# Recognizing an acidic helix on a DUF3240 protein

A surface that mixes carboxylates with exposed hydrocarbon makes competing demands on a binder. Its nonpolar parts are best shielded from water, while its charges are costly to bury without a partner. A site of this kind, a helix and its neighbouring loops on a DUF3240 domain-containing protein from Betaproteobacteria, was the target for a 66-residue helical minibinder.

Target sequence: MSDINHTQLTLILPMALEEAVLDTLLEHPEWVSGFTSMEVSGHGQSQTCDTAAEKVRGRARRVRIDTVMQHADAVQLLALLKSIWPHPEVAYWMTDVQEFGRFV

Starting binder: SLELRRLFYMYLREEGIPMSQEERRAAVRAAEAWLEANGIEADEETLADPARMRRIFEEFIREYLQ

Modelled complex:
């Protein structure tokens, strides 16, 4: 496996975990150079809802975080995050990134 | 701001003060509150000045660790 391959790590979190997870990313600038976060609506058969209103509507408010880094770094970051939050409410996936950069 | 938090985490690492992850998060929140309480504006120009940010963080830390 090439160490120069980039991957996008995507996390889906409960709103309650947003601040703690973002702080953890900020503590590891050697892995994470940047990220994007957004509030999203969770839809599905999950039993996890944060409020009574979410239970009534069957939608759960979640945070999506996207971050691009070298694949080896993403593996280390994921292992750390799993160790801190070994919890089924956090979902993730990795996507190969063919090219990553800034225009200047 | 996230940039302020990032700079403070880097400062804590450089100083080598032994803190747990939870302690570092509490310190960051206290630093944010302290800056607001003292009217210290961490605007974009200030955040880009490493010497000024270091002096601000040193002042906070002296009070926080008393």

All structures, and all gains or losses in binding, were computed rather than measured. The starting design could not be placed on the target with confidence. Each variant was built on the running best and compared with it.

## Helix 1 and the leucine patch

The binder bearing L2F and Y9F was predicted to stick to the target better than the starting design. A defined complex emerged, with binder Phe2 against target Leu22, Leu26 and Phe35, and binder Phe9 along target Asp23, Leu26 and Glu27. A broader ring at position 2 or the loss of a hydroxyl at position 9 may have improved the nonpolar fit, but their effects could not be separated. Both were carried forward in the new running best.

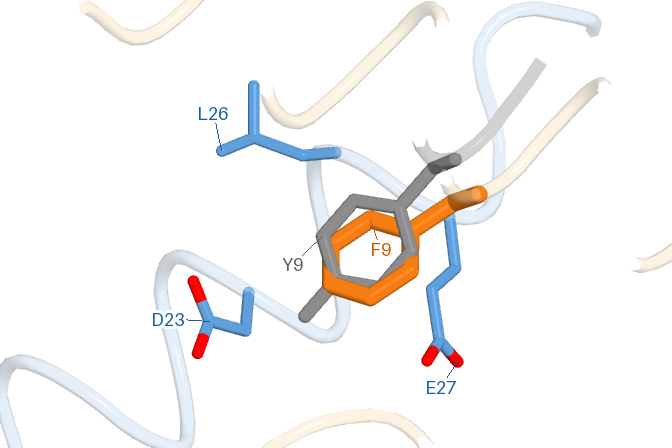
Y9F beside target Asp23, Leu26 and Glu27, with the old side chain gray, the new one orange and target residues blue. Dashes in these pictures mark polar contacts in a single prediction; the text counts only contacts that most of the models share.

The variant with R5A and R13K was expected to bind far less avidly than the running best. Binder Arg5 had formed salt bridges with target Glu19 and Asp23 and leaned on Leu26. Binder Arg13 had paired with target Glu30 and hydrogen-bonded to the backbone of Glu27. Alanine removes a charge and lysine has fewer hydrogen-bond donors than arginine, so either could explain why the model no longer settled on a pose.

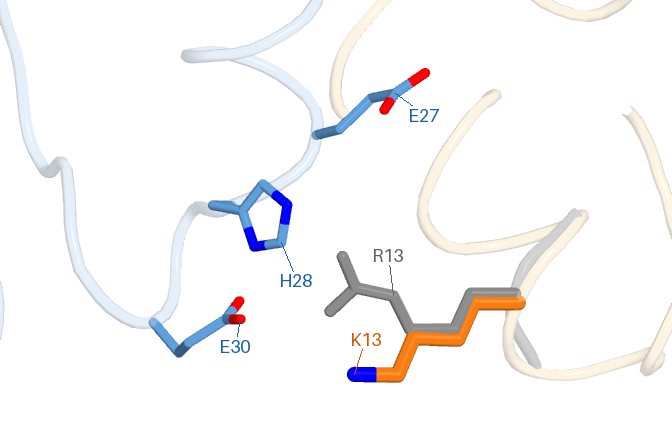
R13K, laid onto the earlier design's pose, with target Glu27, His28 and Glu30.

Predicted binding after F2Y and F9L was much weaker, with no reliable placement. Both binder phenylalanines had touched target Leu26. Tyrosine brought a hydroxyl toward the greasy patch at position 2, while leucine removed the flat ring at position 9. Either change might have spoiled the packing.

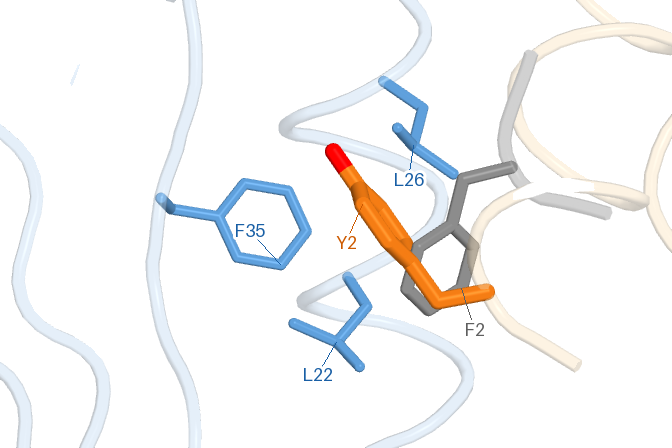
F2Y with target Leu22, Leu26 and Phe35.

With F9K and R29Y, computed binding went down sharply and the pose became uncertain. Lysine replaced the binder ring lying over target Leu26, and tyrosine replaced the helix 2 arginine that had paired with target Glu19 and Asp23. A charge gained near the acids at one position evidently did not make up for what the pair of mutations removed.

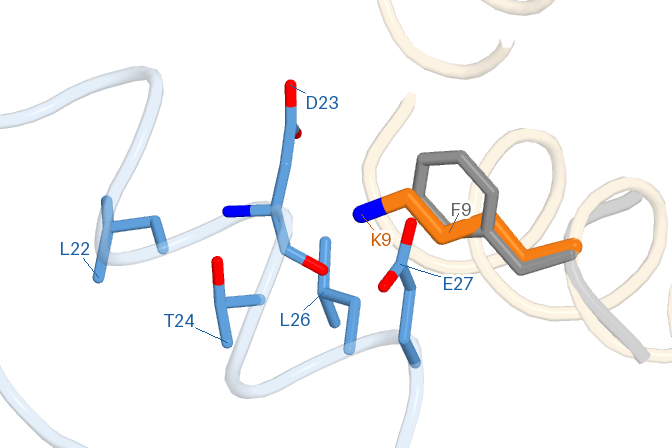
F9K, laid onto the earlier design's pose, with target Leu22, Asp23, Thr24, Leu26 and Glu27.

Grafting R6W and R24K onto the running best greatly loosened its predicted grip. Binder Arg6 had only grazed target Leu26 and Pro29, whereas binder Arg24 had formed a salt bridge with target Glu27. The variant had no dependable pose, and could have suffered from the bulky indole, the shorter reach of lysine, or both.

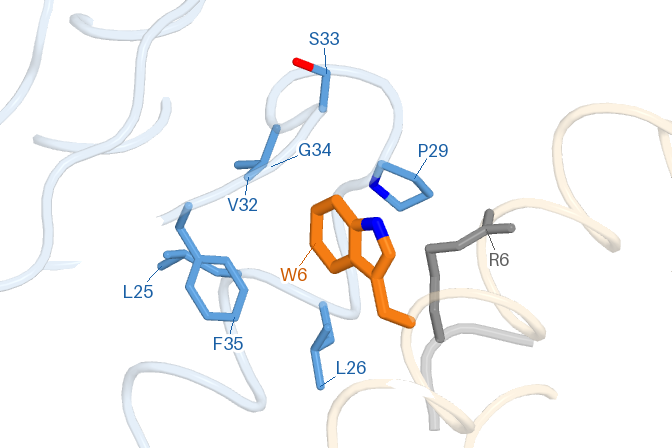
R6W with target Leu25, Leu26, Pro29, Val32, Ser33, Gly34 and Phe35.

The binder bearing F2L and R13N stuck far worse in the prediction and lacked a clear docking position. Leucine offered less surface than binder Phe2 to target Leu22, Leu26 and Phe35. Asparagine, short and neutral, could not reproduce the salt bridge from binder Arg13 to target Glu30. The cost of each remained unknown.

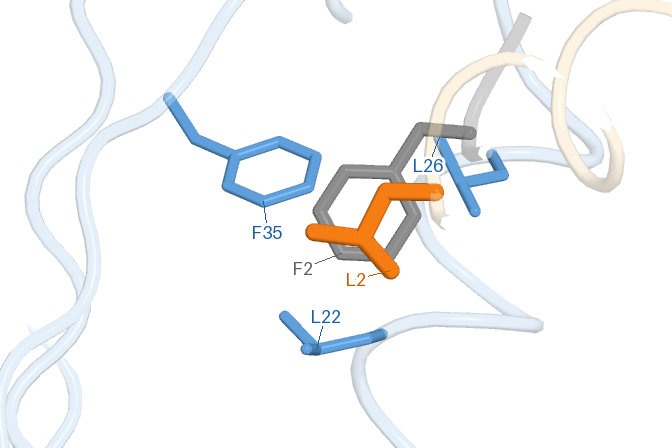
F2L with target Leu22, Leu26 and Phe35.

## Along the target helix

The R25K variant was expected to bind much less avidly than the running best. Binder Arg25, in helix 2, had rested on target Ala20 and Asp23 and formed a salt bridge with the latter. Lysine kept the charge yet gave no trustworthy pose, suggesting that side-chain shape or hydrogen-bond geometry mattered here.

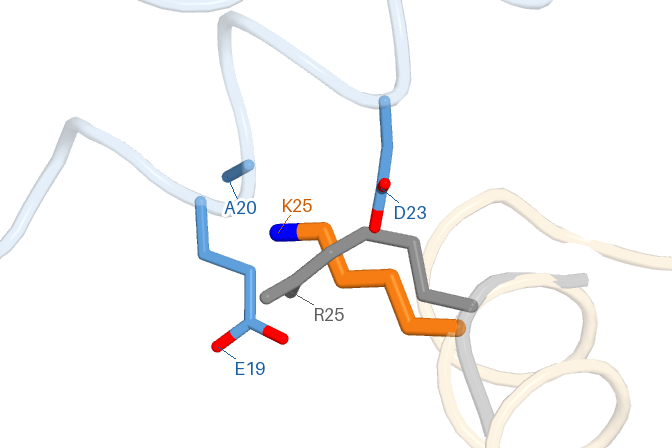
R25K, laid onto the earlier design's pose, with target Glu19, Ala20 and Asp23.

Modelled binding after Q21P and L65M was far weaker, and the complex was poorly defined. Binder Gln21 had hydrogen-bonded to target Thr24 and touched Ile84, while binder Leu65, in helix 4, had no lasting contact. Proline, which restricts the backbone and has little reach, was the more obvious suspect, although neither mutation was tried alone.

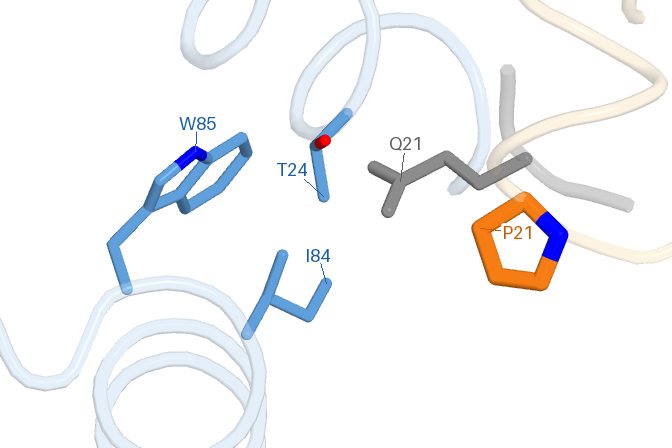
Q21P with target Thr24, Ile84 and Trp85.

With F9W, predicted binding fell steeply. Binder Phe9 had fitted against target Asp23, Leu26 and Glu27, but tryptophan yielded no convincing placement. Aromatic character was therefore not sufficient, and the larger, more polar indole probably did not suit the space.

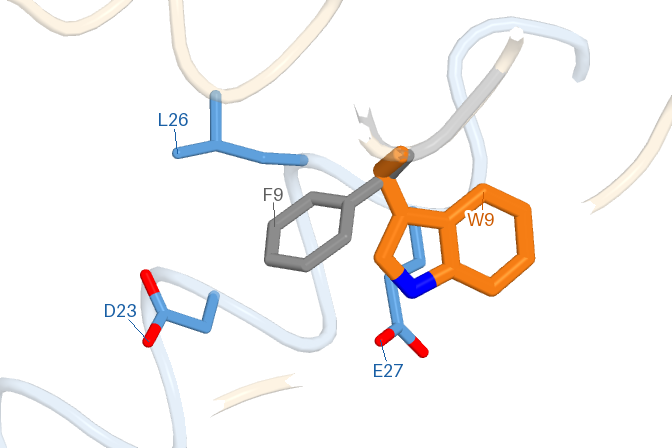
F9W, laid onto the earlier design's pose, with target Asp23, Leu26 and Glu27.

Grafting R13S onto the running best weakened its computed grip severely and left the pose unresolved. Serine is uncharged and much too short to imitate binder Arg13 in bridging target Glu30 and the Glu27 backbone. This single mutation supported a real role for the arginine, consistent with the earlier pairs containing lysine or asparagine there.

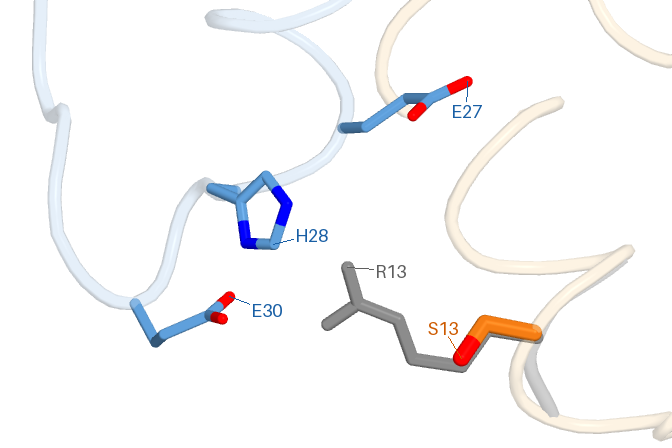
R13S, laid onto the earlier design's pose, with target Glu27, His28 and Glu30.

The binder bearing R25Y was predicted to stick far worse than the running best. The contacts of binder Arg25 with target Ala20 and Asp23 gave way to an uncertain complex. Tyrosine can donate a hydrogen bond, but its rigid ring may have been hard to accommodate against the target helix.

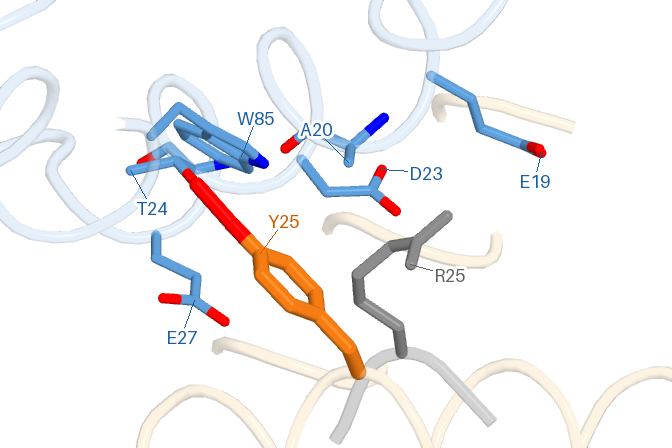
R25Y with target Glu19, Ala20, Asp23, Thr24, Glu27 and Trp85.

## The row of carboxylates

The R29E variant was predicted to bind less avidly than the running best, and could not be placed reliably. Binder Arg29 had paired with target Glu19 and Asp23. Reversing its charge presumably turned that attraction into repulsion.

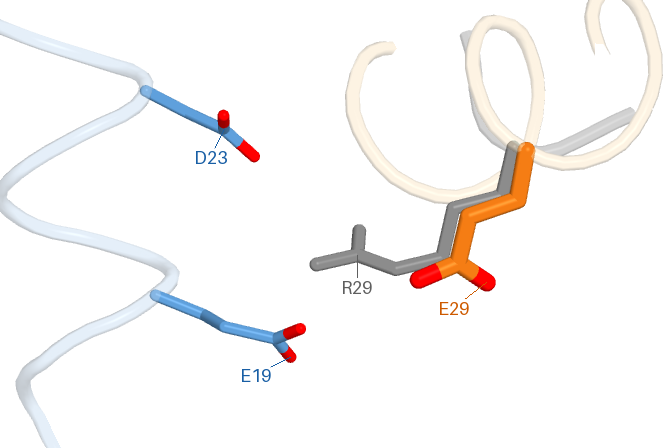
R29E with target Glu19 and Asp23.

Predicted binding after R6Q and R25I was much weaker, with no settled pose. Glutamine removed a charge at binder position 6, near target Leu26 and Pro29. Isoleucine put a branched hydrocarbon where binder Arg25 had met target Asp23, offering the carboxylate no polar partner. Either mutation could have contributed.

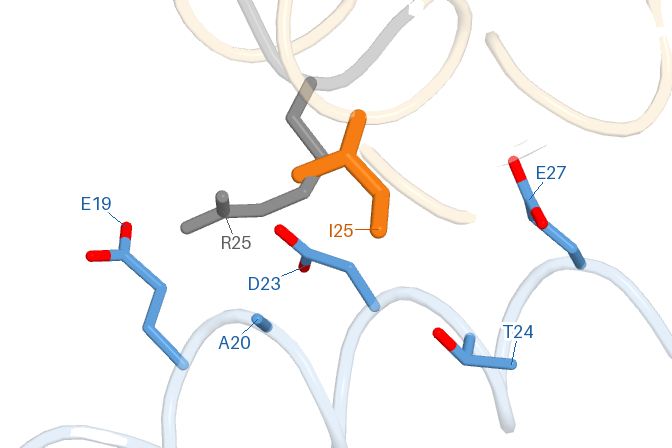
R25I with target Glu19, Ala20, Asp23, Thr24 and Glu27.

With R29K, computed binding went up greatly. Binder Lys29 kept the salt bridge to target Glu19 but gave up the one to Asp23. Elsewhere, binder Arg5 gained packing against target Asp23, and binder Met10 against target Glu27. With binder Arg5 and Arg25 already converging on Asp23, the slimmer lysine may have eased crowding while keeping the charge that tyrosine and glutamate lacked. This variant became the running best.

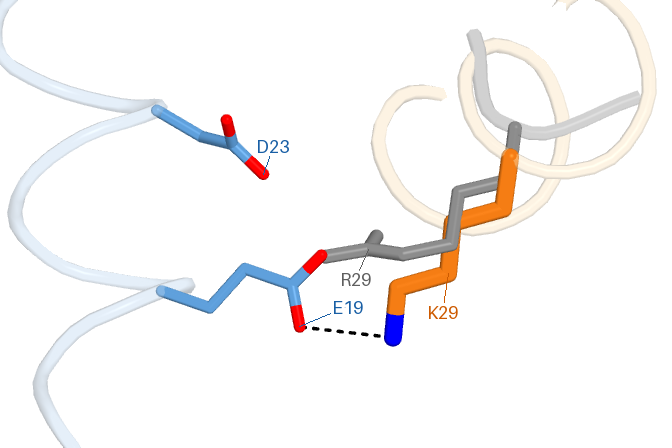
R29K with target Glu19 and Asp23.

Grafting R24N onto the running best greatly loosened its modelled grip. Binder Arg24 had reached target Glu27 through a salt bridge, and asparagine left the binder without a credible pose. A short, neutral amide apparently could not stand in for the long cation.

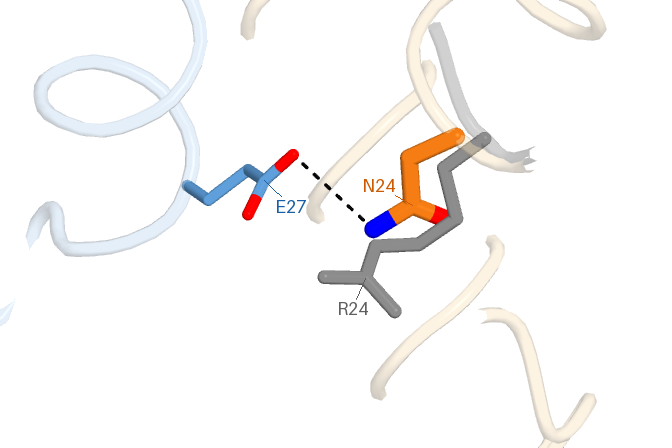
R24N with target Glu27.

## The rim of the site

The binder bearing R6L was predicted to stick far worse, with its placement in doubt. Binder Arg6 by then lay against target Leu26, which might seem to invite a leucine, so the contacts did not explain the result. Like the earlier tryptophan and glutamine, leucine removed a positive charge, which may have mattered near so acidic a surface.

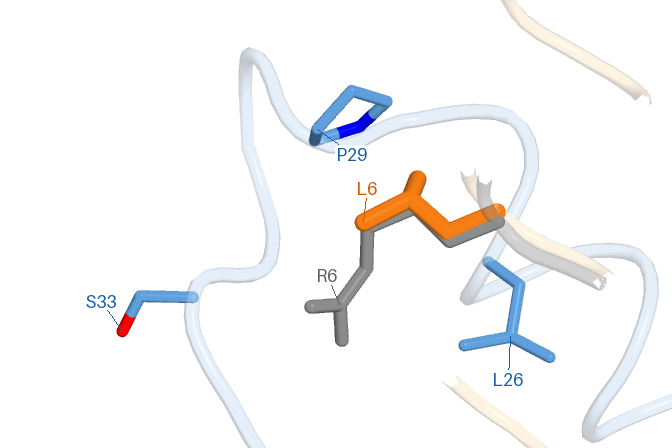
R6L, laid onto the earlier design's pose, with target Leu26, Pro29 and Ser33.

The variant with Q21R and R25Q was expected to bind far more avidly than the running best. Binder Arg21 kept the contact with target Ile84 but lost the glutamine's hydrogen bond to Thr24. Binder Gln25 now supplied a hydrogen bond to Thr24 and still lay against target Asp23, giving up the arginine's contact with Ala20 and its salt bridges to Glu19 and Asp23. Binder Lys29 also gained packing on target Glu19.

The pair preserved net charge while moving a cation away from a crowded cluster. Glutamine's flexible amide may also have fitted where lysine, tyrosine and isoleucine had not. Neither mutation could be credited alone, and both entered the new running best.

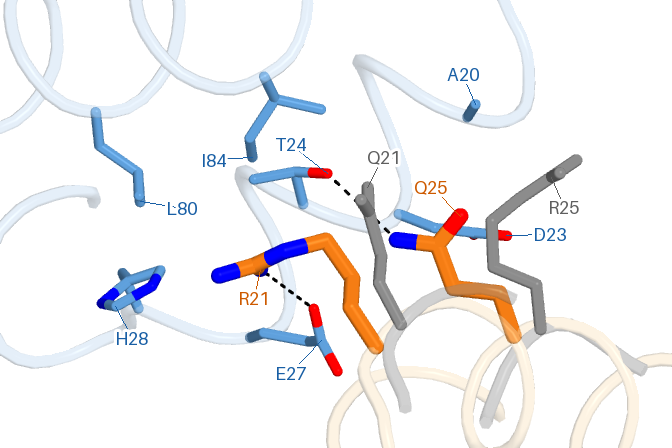
R25Q and Q21R with target Ala20, Asp23, Thr24, Glu27, His28, Leu80 and Ile84.

Predicted binding after M10L was about the same. Binder Met10 had touched target Glu27 and Pro29, whereas leucine made no persistent contact, suggesting that this packing contributed little. The running best kept its methionine.

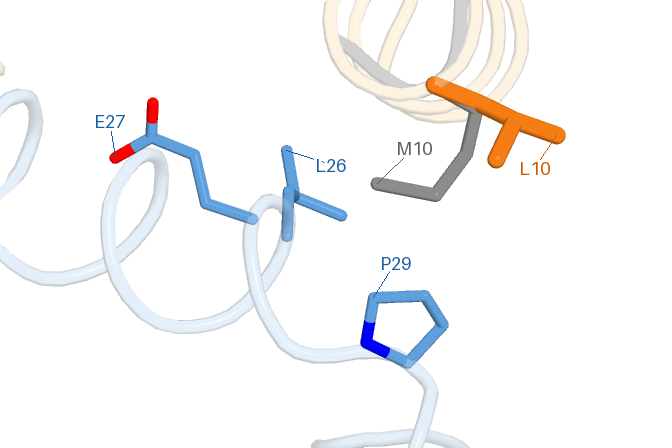
M10L with target Leu26, Glu27 and Pro29.

With R24K and Q25K, computed binding dropped sharply and no firm pose remained. The mutations altered the binder's salt-bridge partner for target Glu27 and replaced the amide that had bonded to target Thr24. Each had appeared in an earlier unfavorable variant, lysine at position 25 on its own, but their shares of this loss were unknown.

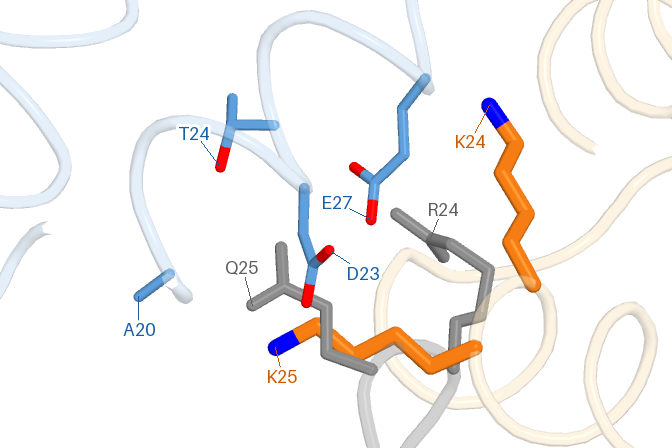
Q25K and R24K with target Ala20, Asp23, Thr24 and Glu27.

## What the site asks of a binder

The best design overall carried L2F, Y9F, Q21R, R25Q and R29K. It was predicted to bind far better than the start, through a confidently modelled interface.

Final binder: SFELRRLFFMYLREEGIPMSREERQAAVKAAEAWLEANGIEADEETLADPARMRRIFEEFIREYLQ

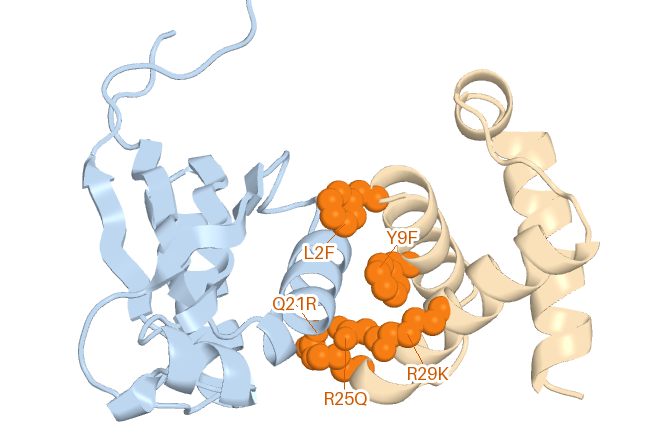
The whole final complex, with the target pale blue, the binder pale orange and side chains that differ from the start as orange spheres.

The predictions favored a nonpolar centre bordered by carefully placed cations. On binder helix 1, Phe2 and Phe9 covered the patch around target Leu26. Arg5 paired with target Glu19 and Asp23, and Arg13 held target Glu30 and the Glu27 backbone, although positions 2 and 5 were never varied alone. Arg6 was worth keeping despite its slight contact, while position 10 accepted methionine or leucine.

On binder helix 2, the predictions favored Arg24 for target Glu27 and Lys29 for target Glu19, together with the combination of Arg21 against target Ile84 and a neutral Gln25 beside target Thr24. They disfavored tryptophan at position 9, short neutral residues at 13 and 24, lysine or tyrosine at 25, and an acid at 29. Positive charge alone was an unreliable guide, since exchanging arginine for lysine greatly strengthened predicted binding at position 29 and greatly weakened it one helical turn away.